# Stepwise edits to an antibody Fv against 5-formyltetrahydrofolate cyclo-ligase

Target, 5-formyltetrahydrofolate cyclo-ligase from Acetobacteraceae: MAAPQISDLDLLKKDLRLKMAQLRQAASPDDEAALRKFLLKEILARPAHRIAAVWPLAGEVDLRPLCHALSASGRQVLLPETTPKGSPLIFRRWTPAGIMTAGRFGTSHPEGEIDIPDLVLVPFLAFDASGYRLGYGGGYYDRTLAMLDVPAIGFGFAGQQVERVPRGPYDIPIPAIVTERGIIRTDPSKITMKD

Starting antibody, heavy-chain and light-chain variable domains: VH: EVQLVESGGGLVQPGGSLRLSCAASGFTISNFKMHWVRQAPGKGLEWVASINARFDRTSYADSVKGRFTISADTSKNTAYLQMNSLRAEDTAVYYCARIYLSKEELIFAFAYWGQGTLVTVSS VL: DIQMTQSPSSLSASVGDRVTITCRASQSDTDWLAWYQQKPGKAPKLLIYSADTLYSGVPSRFSGSRSGTDFTLTISSLQPEDFATYYCQQYVYKEYTFGQGTKVEIK

Here is the predicted structure of the unmutated complex.
């Protein structure tokens, strides 16, 4: 049985994921707190009411304090439930007192009602100044953003910035990325260097 | 109860214009993407356009880009399809459609359809 | 561009027959596909979503499956109310693509 063919784009993405995994640094508590502070400020400046946040896996940025702050501010926090491969994510309402249930691929999700976000926080392994991001390989957020057509904010640490993220026609750039150093407003229409 | 009601169909000359309406009830259109799907007589279904009314984000099939404009008026809970430069091949029943959402389930498929409105493009 | 090739374009069958309709996707990197039933003069009705999941209220004689880029709708025992046209539909990156349809007629 012949192995499936892997496109050049997929190989570039795989190579970058491996590099970023090897270069991963544990963020200091101060850096995580700064990231959450800038995220909260940006979210509250928007008219969004249903915020799709992220529940951290081991080694990921911990947005749980942000989820509590958003809930206290009167926003509805939603958290993703991982769907079968090839599908968009669905989102469930989260509350501080709510119960978390184990899901696919070691993830967790709340037991709350399903709802549709009007703002999505997007995690990544790497990003560039044009707003492209390298995700964890499942394609979930690109499918979800395409399906919902709602605003998104990418979030991570400044050290995750690379010169250029490999991208294809279905990768969706994000117009705003928040790091521990503040907000980066991206312009995907600018092309300054080509492969 | 979710209901979608199309209106505005009729007979129009080639090169003419027509505006279709999709009046929604039982939900607020700013919370869902609205879709237009058409069906030529005796033919299959063809997706035409979609809008997220809250963020004014639109997408179009290649067959209608530059000629059709989807829009919404959230105060009237109504989506619109402005059709310009009409051609004979635009003759079809035009449906509006929406995905399914309940407290327990979200289905990314068209569970709700209107009854359709007929557009005839003929000399 | 995504193209859906649906076969057959029509078939004749008797009540009680097992009926199989196939859609072939031009691209294999998504598992999402829906099936619809449409009767003359009526809007389509959703039957199956995510390739193999029955929509609420759809009789269990309907089932969906996938093998590679081939998606199949099966009616295990055709009933009189099942004479209709069936469409598959796929969604990839803001594009919705329908198959051309399969008309199921009474023999």
């Amino acid at each position: 049985m012949a192995a499936p063919q892997i496109s050049d784009l997929d190989l570039l993405k795989k190579d970058l994921r491996l590099k970023m995994a090897q270069l991963r640094q544990a963020a200091s508590p101060d850096d995580e707190a700064a990231l959450r502070k800038f995220l909260l400020k940006e979210i509250l400046a928007r008219p969004a009411h249903r915020i799709a946040a992220v529940w951290p896996l081991a080694g990921e940025v911990d947005l749980r304090p942000l989820c509590h702050a958003l809930s206290a501010s009167g926003r509805q926090v939603l958290l993703p439930e991982t769907t079968p491969k090839g599908s968009p994510l669905i989102f469930r309402r989260w509350t501080p007192a709510g119960i978390m249930t184990a899901g696919r691929f070691g993830t967790s999700h709340p037991e709350g009602e399903i709802d549709i976000p009007d703002l999505v926080l997007v995690p990544f392994l790497a990003f560039d100044a044009s707003g492209y991001r390298l995700g964890y390989g499942g394609g979930y957020y690109d499918r979800t953003l395409a399906m919902l057509d709602v605003p998104a904010i990418g979030f991570g640490f400044a050290g995750q910035q690379v010169e250029r993220v490999p991208r294809g026609p279905y990768d969706i750039p994000i117009p705003a990325i928040v790091t521990e150093r503040g907000i980066i407003r991206t312009d995907p229409s600018k092309i300054t260097m080509k492969d | 109860e979710v209901q979608l009601v199309e209106s505005g169909g009729g007979l129009v000359q080639p090169g003419g214009s027509l505006r279709l309406s999709c009046a929604a009830s039982g939900f607020t259109i700013s919370n869902f993407k609205m879709h237009w799907v058409r069906q030529a007589p005796g033919k299959g279904l063809e997706w035409v356009a979609s809008i997220n009314a809250r963020f004014d984000r639109t997408s179009y099939a290649d067959s209608v880009k530059g000629r059709f404009t989807i829009s919404a008026d959230t105060s009237k809970n109504t989506a619109y399809l402005q059709m310009n430069s009409l051609r004979a091949e635009d003759t079809a029943v035009y449906y509006c459609a929406r995905i399914y959402l309940s407290k327990e389930e979200l289905i990314f498929a068209f569970a709700y359809w209107g009854q359709g409105t007929l557009v005839t493009v003929s000399s | 561009d995504i193209q859906m090739t649906q076969s057959p374009s029509s078939l004749s069958a008797s009540v009680g027959d097992r009926v199989t309709i196939t859609c072939r996707a031009s691209q294999s990197d998504t598992d999402w596909l829906a099936w619809y039933q449409q009767k003359p003069g009526k809007a389509p009705k959703l039957l199956i979503y995510s390739a193999d999941t029955l929509y609420s209220g759809v009789p269990s004689r309907f089932s969906g499956s996938r093998s590679g880029t081939d998606f199949t709708l099966t009616i295990s025992s055709l009933q009189p109310e099942d004479f209709a046209t069936y469409y598959c539909q796929q969604y990839v990156y803001k594009e919705y693509t329908f198959g051309q349809g399969t008309k199921v007629e009474i023999k």

Residues are numbered sequentially along each chain. All structures and binding outcomes described here were computed; none was measured.

## The site

The modelled antibody covered a mostly nonpolar surface with charged residues at its edges. Heavy-chain F55 and R57 lay along target D149, V150 and P151, while heavy-chain K33 paired with D149 and R54 with D118. In CDR-H3, L101 and L106 met target I114 and I116, K103 paired with E113, and F108 sat among P88, M147 and L148. The light chain reached A146 and M147 through Y91, and Y170 and I172 through Y93.

## Round 1: heavy-chain F108L

This swap replaced an aromatic CDR-H3 residue with a smaller aliphatic one. F108 had packed against target P88, M147 and L148.

The calculation strongly disfavored the swap, and the parent sequence stayed unchanged. No reliable complex was predicted, so L108 had no contacts to describe. Leucine is nonpolar too, so the likelier problem was the lost aromatic ring.

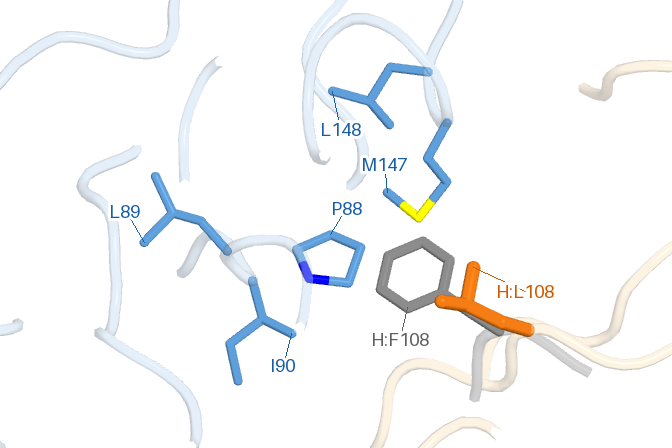
Heavy-chain F108L near target P88, M147 and L148, with the old side chain in gray, the new one in orange and target residues in blue. Each close-up shows one of several predicted models, with close polar atoms joined by dashes; the discussion ignores those that don't recur across predictions.

## Round 2: heavy-chain F55N

In CDR-H2, F55 had rested on target D118, V150 and P151. The swap put a small polar side chain there.

A large predicted loss followed, and F55 was kept. The variant had no dependable modelled pose. Asparagine probably could not replace the nonpolar surface that phenylalanine offered V150 and P151.

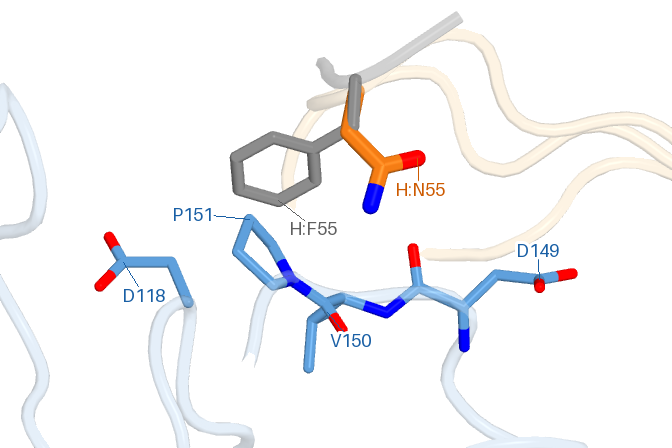
Heavy-chain F55N near target D118, V150 and P151, with the variant laid onto the earlier design's pose.

## Round 3: heavy-chain N31M + light-chain D31N + light-chain Y93I

Three swaps were tried together. Heavy-chain N31 had made only marginal contact with target R50 and I116, and light-chain D31 with K85 and G86. Light-chain Y93, in CDR-L3, had packed on Y170 and I172.

Predicted affinity decreased greatly, and none of the three was carried forward. With no confident complex, the new contacts were unknown. Losing the aromatic ring at Y93 may have contributed, but the round could not separate the swaps.

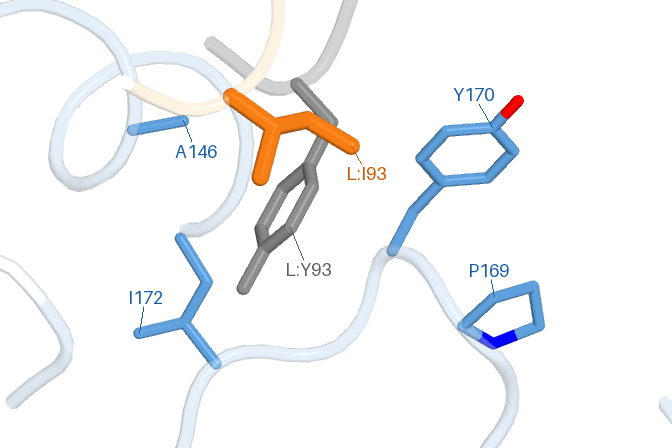
Light-chain Y93I near target A146, P169, Y170 and I172.

## Round 4: heavy-chain E104T

E104, in CDR-H3, had lightly touched target R92 and I114. The swap exchanged its negative charge for a small, neutral, polar side chain.

The calculation favored it, with a plain predicted gain, and T104 entered the parent sequence. T104 kept only a slight contact with I114. The listed contacts do not explain the improvement.

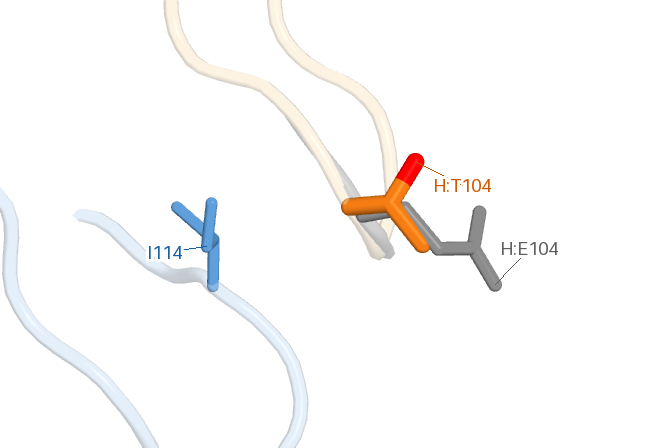
Heavy-chain E104T near target I114.

## Round 5: heavy-chain N31D + heavy-chain K103H + light-chain D31T

Two peripheral positions changed alongside a central one. Heavy-chain N31 and light-chain D31 had made only light contacts, the first with target R50 and I116, the second with P84, K85 and G86. Heavy-chain K103 had packed on E113, formed a salt bridge with it, and shared a backbone-to-backbone hydrogen bond with I114.

The combination was strongly disfavored, and the parent sequence was retained. Its interface could not be modelled with confidence. Weakening the charge pair with E113 was a plausible factor, though no single swap could be blamed.

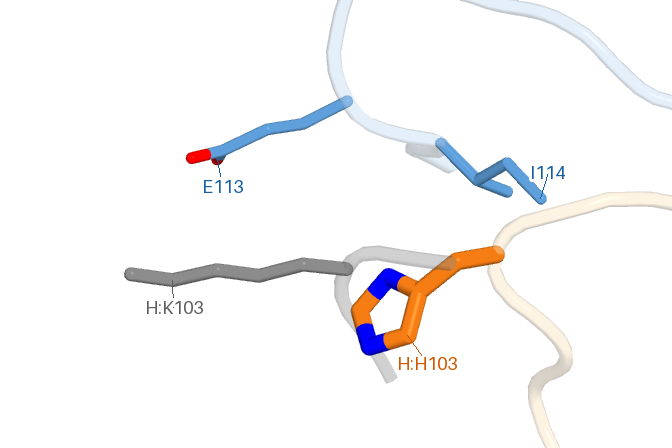
Heavy-chain K103H near target E113 and I114, with the variant laid onto the earlier design's pose.

## Round 6: heavy-chain N31S + light-chain D31N + light-chain Y91H

Heavy-chain N31 still brushed target R50 and I116, and light-chain D31 still grazed P84, K85 and G86. Light-chain Y91 had packed on A146 and M147, and its side chain had hydrogen-bonded to their backbone.

Together the swaps brought a plain predicted gain, and all three were carried forward. Light-chain N31 now packed on G86 and made a backbone-to-backbone hydrogen bond with it, while neighboring T30 lost its packing there. H91 kept only M147, and heavy-chain S31 barely met I116. The new G86 contacts may have helped, but the individual contributions remained unresolved.

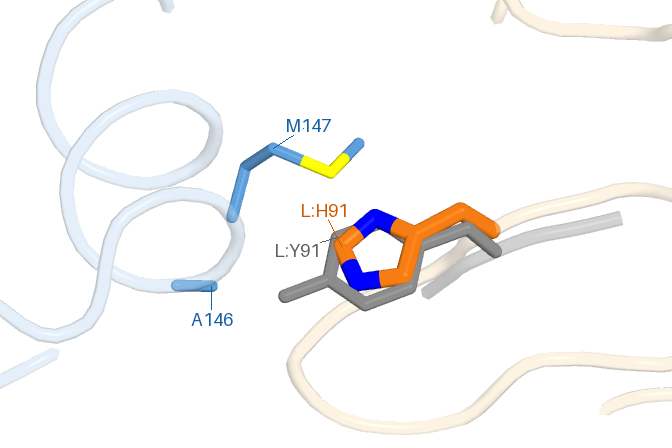
Light-chain Y91H near target A146 and M147.

## Round 7: heavy-chain L106E + light-chain N31D + light-chain Y93E

Heavy-chain L106 had packed on target I90 and I116. Light-chain N31 had held G86, and light-chain Y93 had covered Y170 and I172. All three swaps introduced negative charge.

Predicted affinity fell sharply, so the parent sequence stood. No trustworthy pose emerged. A charged side chain at L106 would suit the isoleucines poorly, a likely contributor that this combination could not isolate.

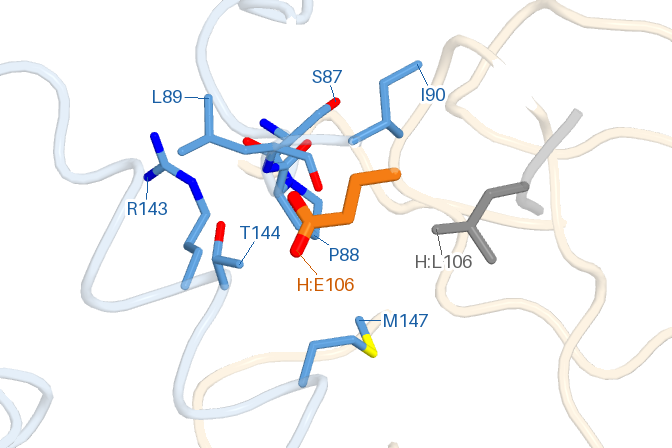
Heavy-chain L106E near target P88, L89, I90 and M147, with the variant laid onto the earlier design's pose.

## Round 8: light-chain N31H

This swap tested CDR-L1 position 31 alone. N31 had packed on target G86 and joined it through a backbone-to-backbone hydrogen bond.

Predicted binding was essentially unchanged, and N31 was retained. H31 only grazed G86, and the hydrogen bond was gone. Those G86 contacts therefore did not appear decisive by themselves.

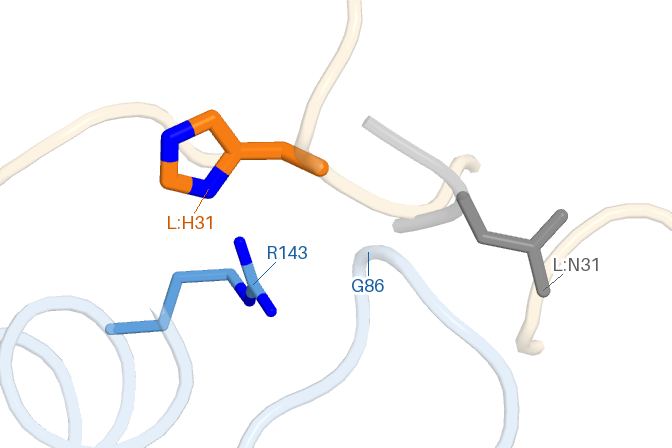
Light-chain N31H near target G86 and R143, with the old binder laid onto the new pose.

## Round 9: heavy-chain R54K

R54 had packed on target D118 and formed a salt bridge with it, despite having the like-charged R50 nearby. Lysine kept the positive charge.

The calculation found little difference, and R54 stayed. K54 preserved the salt bridge but lost the packing on D118, with R50 still close. Retained charge probably explains the similar result.

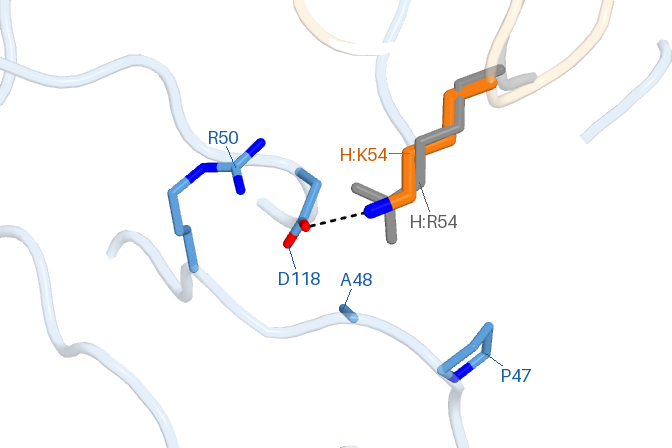
Heavy-chain R54K near target R50 and D118, with P47 and A48 also drawn.

## Round 10: heavy-chain T104K

T104 had just touched target I114. This swap placed a longer, positively charged side chain at the position.

No meaningful change was predicted, and the parent sequence kept T104. K104 made the same slight contact with I114. The position apparently tolerated either a neutral or a positive residue.

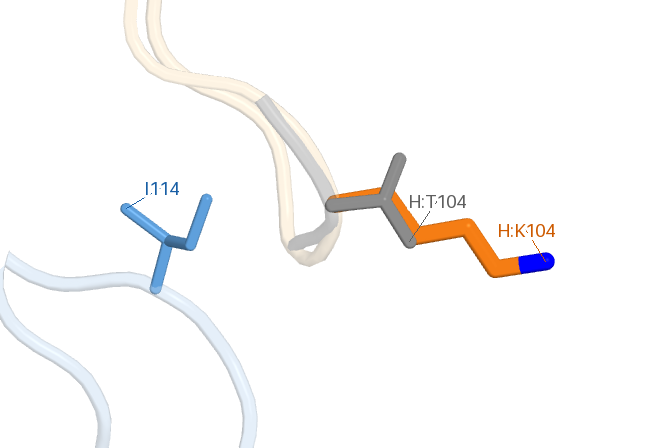
Heavy-chain T104K near target I114.

## Round 11: heavy-chain L106F

L106 still packed on target I90 and I116. Phenylalanine preserved the nonpolar character but added bulk and an aromatic ring.

The result was a large predicted loss, and L106 was retained. The variant gave no confident complex. Since phenylalanine is also nonpolar, its larger size was the likelier difficulty.

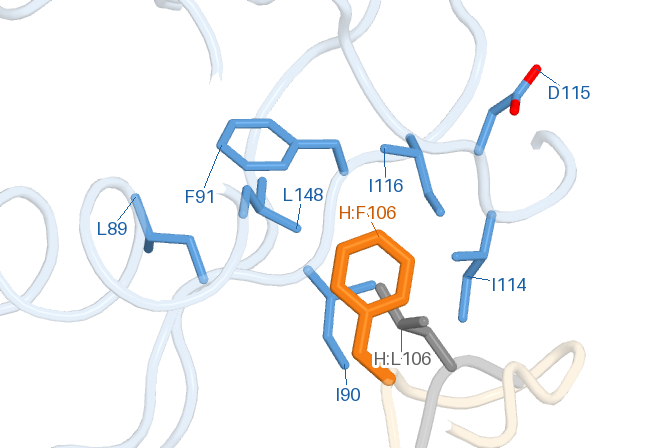
Heavy-chain L106F near target I90, I114 and I116.

## Round 12: light-chain W32E

W32, in CDR-L1, had packed on target M147. The swap exchanged a large aromatic side chain for a smaller, negatively charged one.

Predicted affinity increased plainly, and E32 joined the parent sequence. E32 hydrogen-bonded to S87 and packed on S87, P88 and M147. Light-chain N31 also gained a hydrogen bond to S87, and Y93 gained packing on A146. A polar group able to bond with S87 probably suited this edge better than tryptophan.

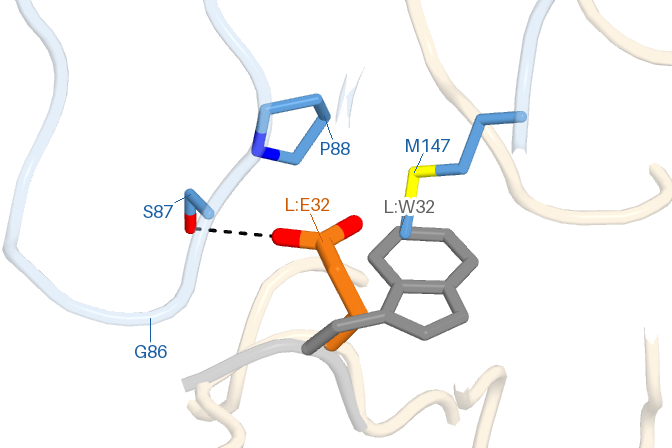
Light-chain W32E near target S87, P88 and M147.

## Round 13: heavy-chain F108Y

F108 had remained packed among target P88, M147 and L148. Tyrosine retained the ring and added a hydroxyl group.

The prediction was nearly level, so F108 was kept. Y108 preserved all three packing contacts, and its side chain added a hydrogen bond to the backbone of L89. Elsewhere, light-chain E32 lost its packing on M147 and Y93 lost A146. The retained aromatic ring probably accounts for the tolerance.

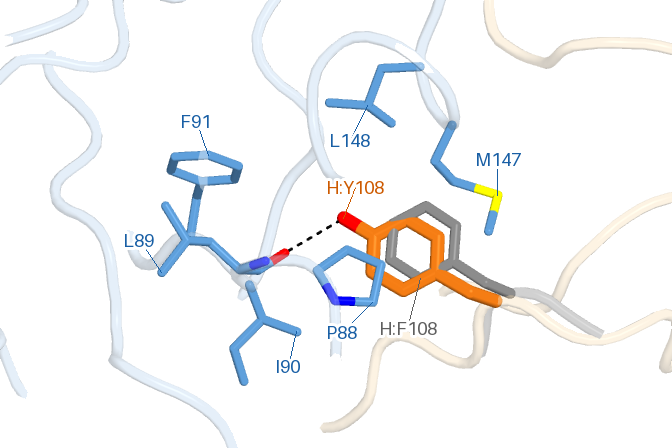
Heavy-chain F108Y near target P88, L89, M147 and L148.

## Round 14: heavy-chain K103H

Here the K103 swap was tested alone. The lysine had packed on and salt-bridged target E113, with a backbone-to-backbone hydrogen bond to I114.

The calculation disfavored histidine, giving a plain predicted loss, and K103 remained. H103 kept the packing and the backbone bond but not the salt bridge; light-chain E32 also lost its packing on M147. Histidine is mostly uncharged at neutral pH, so a weaker charge pair with E113 was the probable cause.

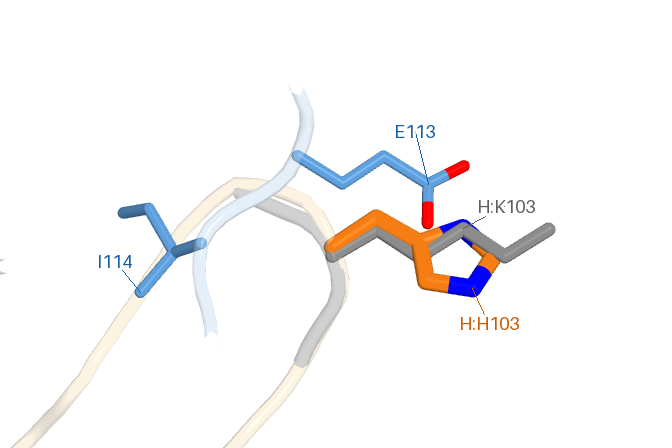
Heavy-chain K103H near target E113 and I114.

## Round 15: heavy-chain R57K

R57 had packed on target D149, V150 and P151, and its side chain had hydrogen-bonded to the backbone of V150. Lysine retained the charge.

Predicted affinity barely moved, and R57 stayed in the parent sequence. K57 packed only on D149. Keeping a positive charge near that acidic residue may have offset the lost contacts.

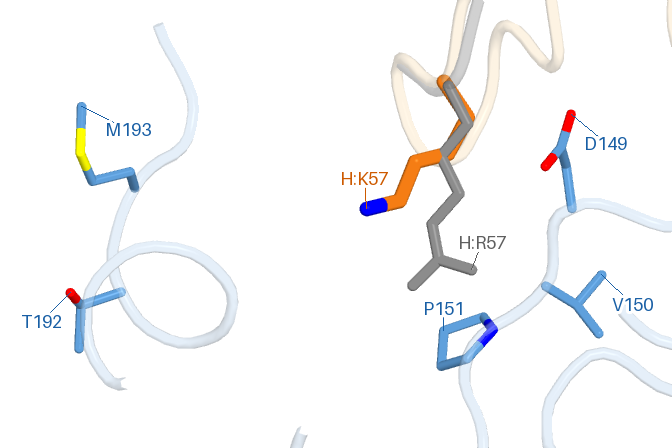
Heavy-chain R57K near target D149, V150 and P151.

## The best design overall

The best sequence was the parent after round 12, combining heavy-chain N31S + E104T with light-chain D31N + W32E + Y91H. It showed a large predicted gain over the starting antibody, with a confidently modelled interface.

Final antibody, heavy-chain and light-chain variable domains: VH: EVQLVESGGGLVQPGGSLRLSCAASGFTISSFKMHWVRQAPGKGLEWVASINARFDRTSYADSVKGRFTISADTSKNTAYLQMNSLRAEDTAVYYCARIYLSKTELIFAFAYWGQGTLVTVSS VL: DIQMTQSPSSLSASVGDRVTITCRASQSDTNELAWYQQKPGKAPKLLIYSADTLYSGVPSRFSGSRSGTDFTLTISSLQPEDFATYYCQQHVYKEYTFGQGTKVEIK

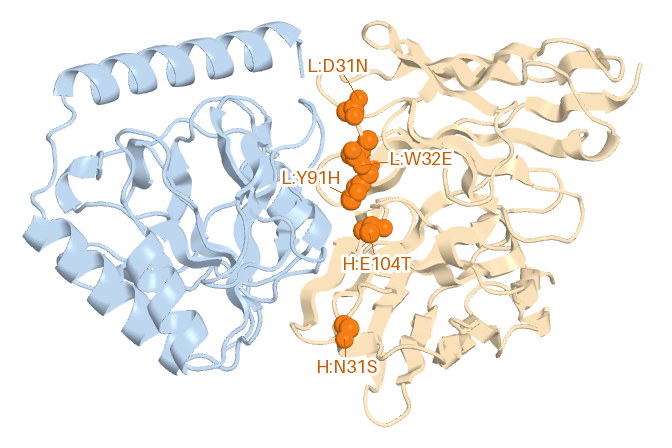
The whole final complex, with the target in pale blue, the binder in pale orange, and side chains that differ from the start as orange spheres.

## What this target wants from a binder

The predictions favored a nonpolar heavy-chain core with matched charges around it. Position 108 needed an aromatic ring against target P88, M147 and L148: phenylalanine and tyrosine served alike, leucine did not. Position 55 favored phenylalanine over asparagine beside V150 and P151. Position 106 favored leucine against I90 and I116; phenylalanine failed alone, and glutamate failed only in a combination.

Positive charge suited the acidic spots. Lysine at 103 was preferred to histidine opposite E113, while arginine and lysine were interchangeable at 54, near D118, and at 57, near D149. At 104, threonine and lysine were both acceptable, and threonine was predicted to be better than glutamate.

On the light chain, glutamate at 32 was favored beside S87. Asparagine and histidine performed alike at 31. Tyrosine at 93 is best kept against Y170 and I172, although its replacements were tested only in combinations. The benefit of histidine at 91 is likewise unproven on its own. The predictions advise against shrinking the aromatic residues at heavy-chain 55 and 108, adding bulk at 106, or weakening the positive charge at 103.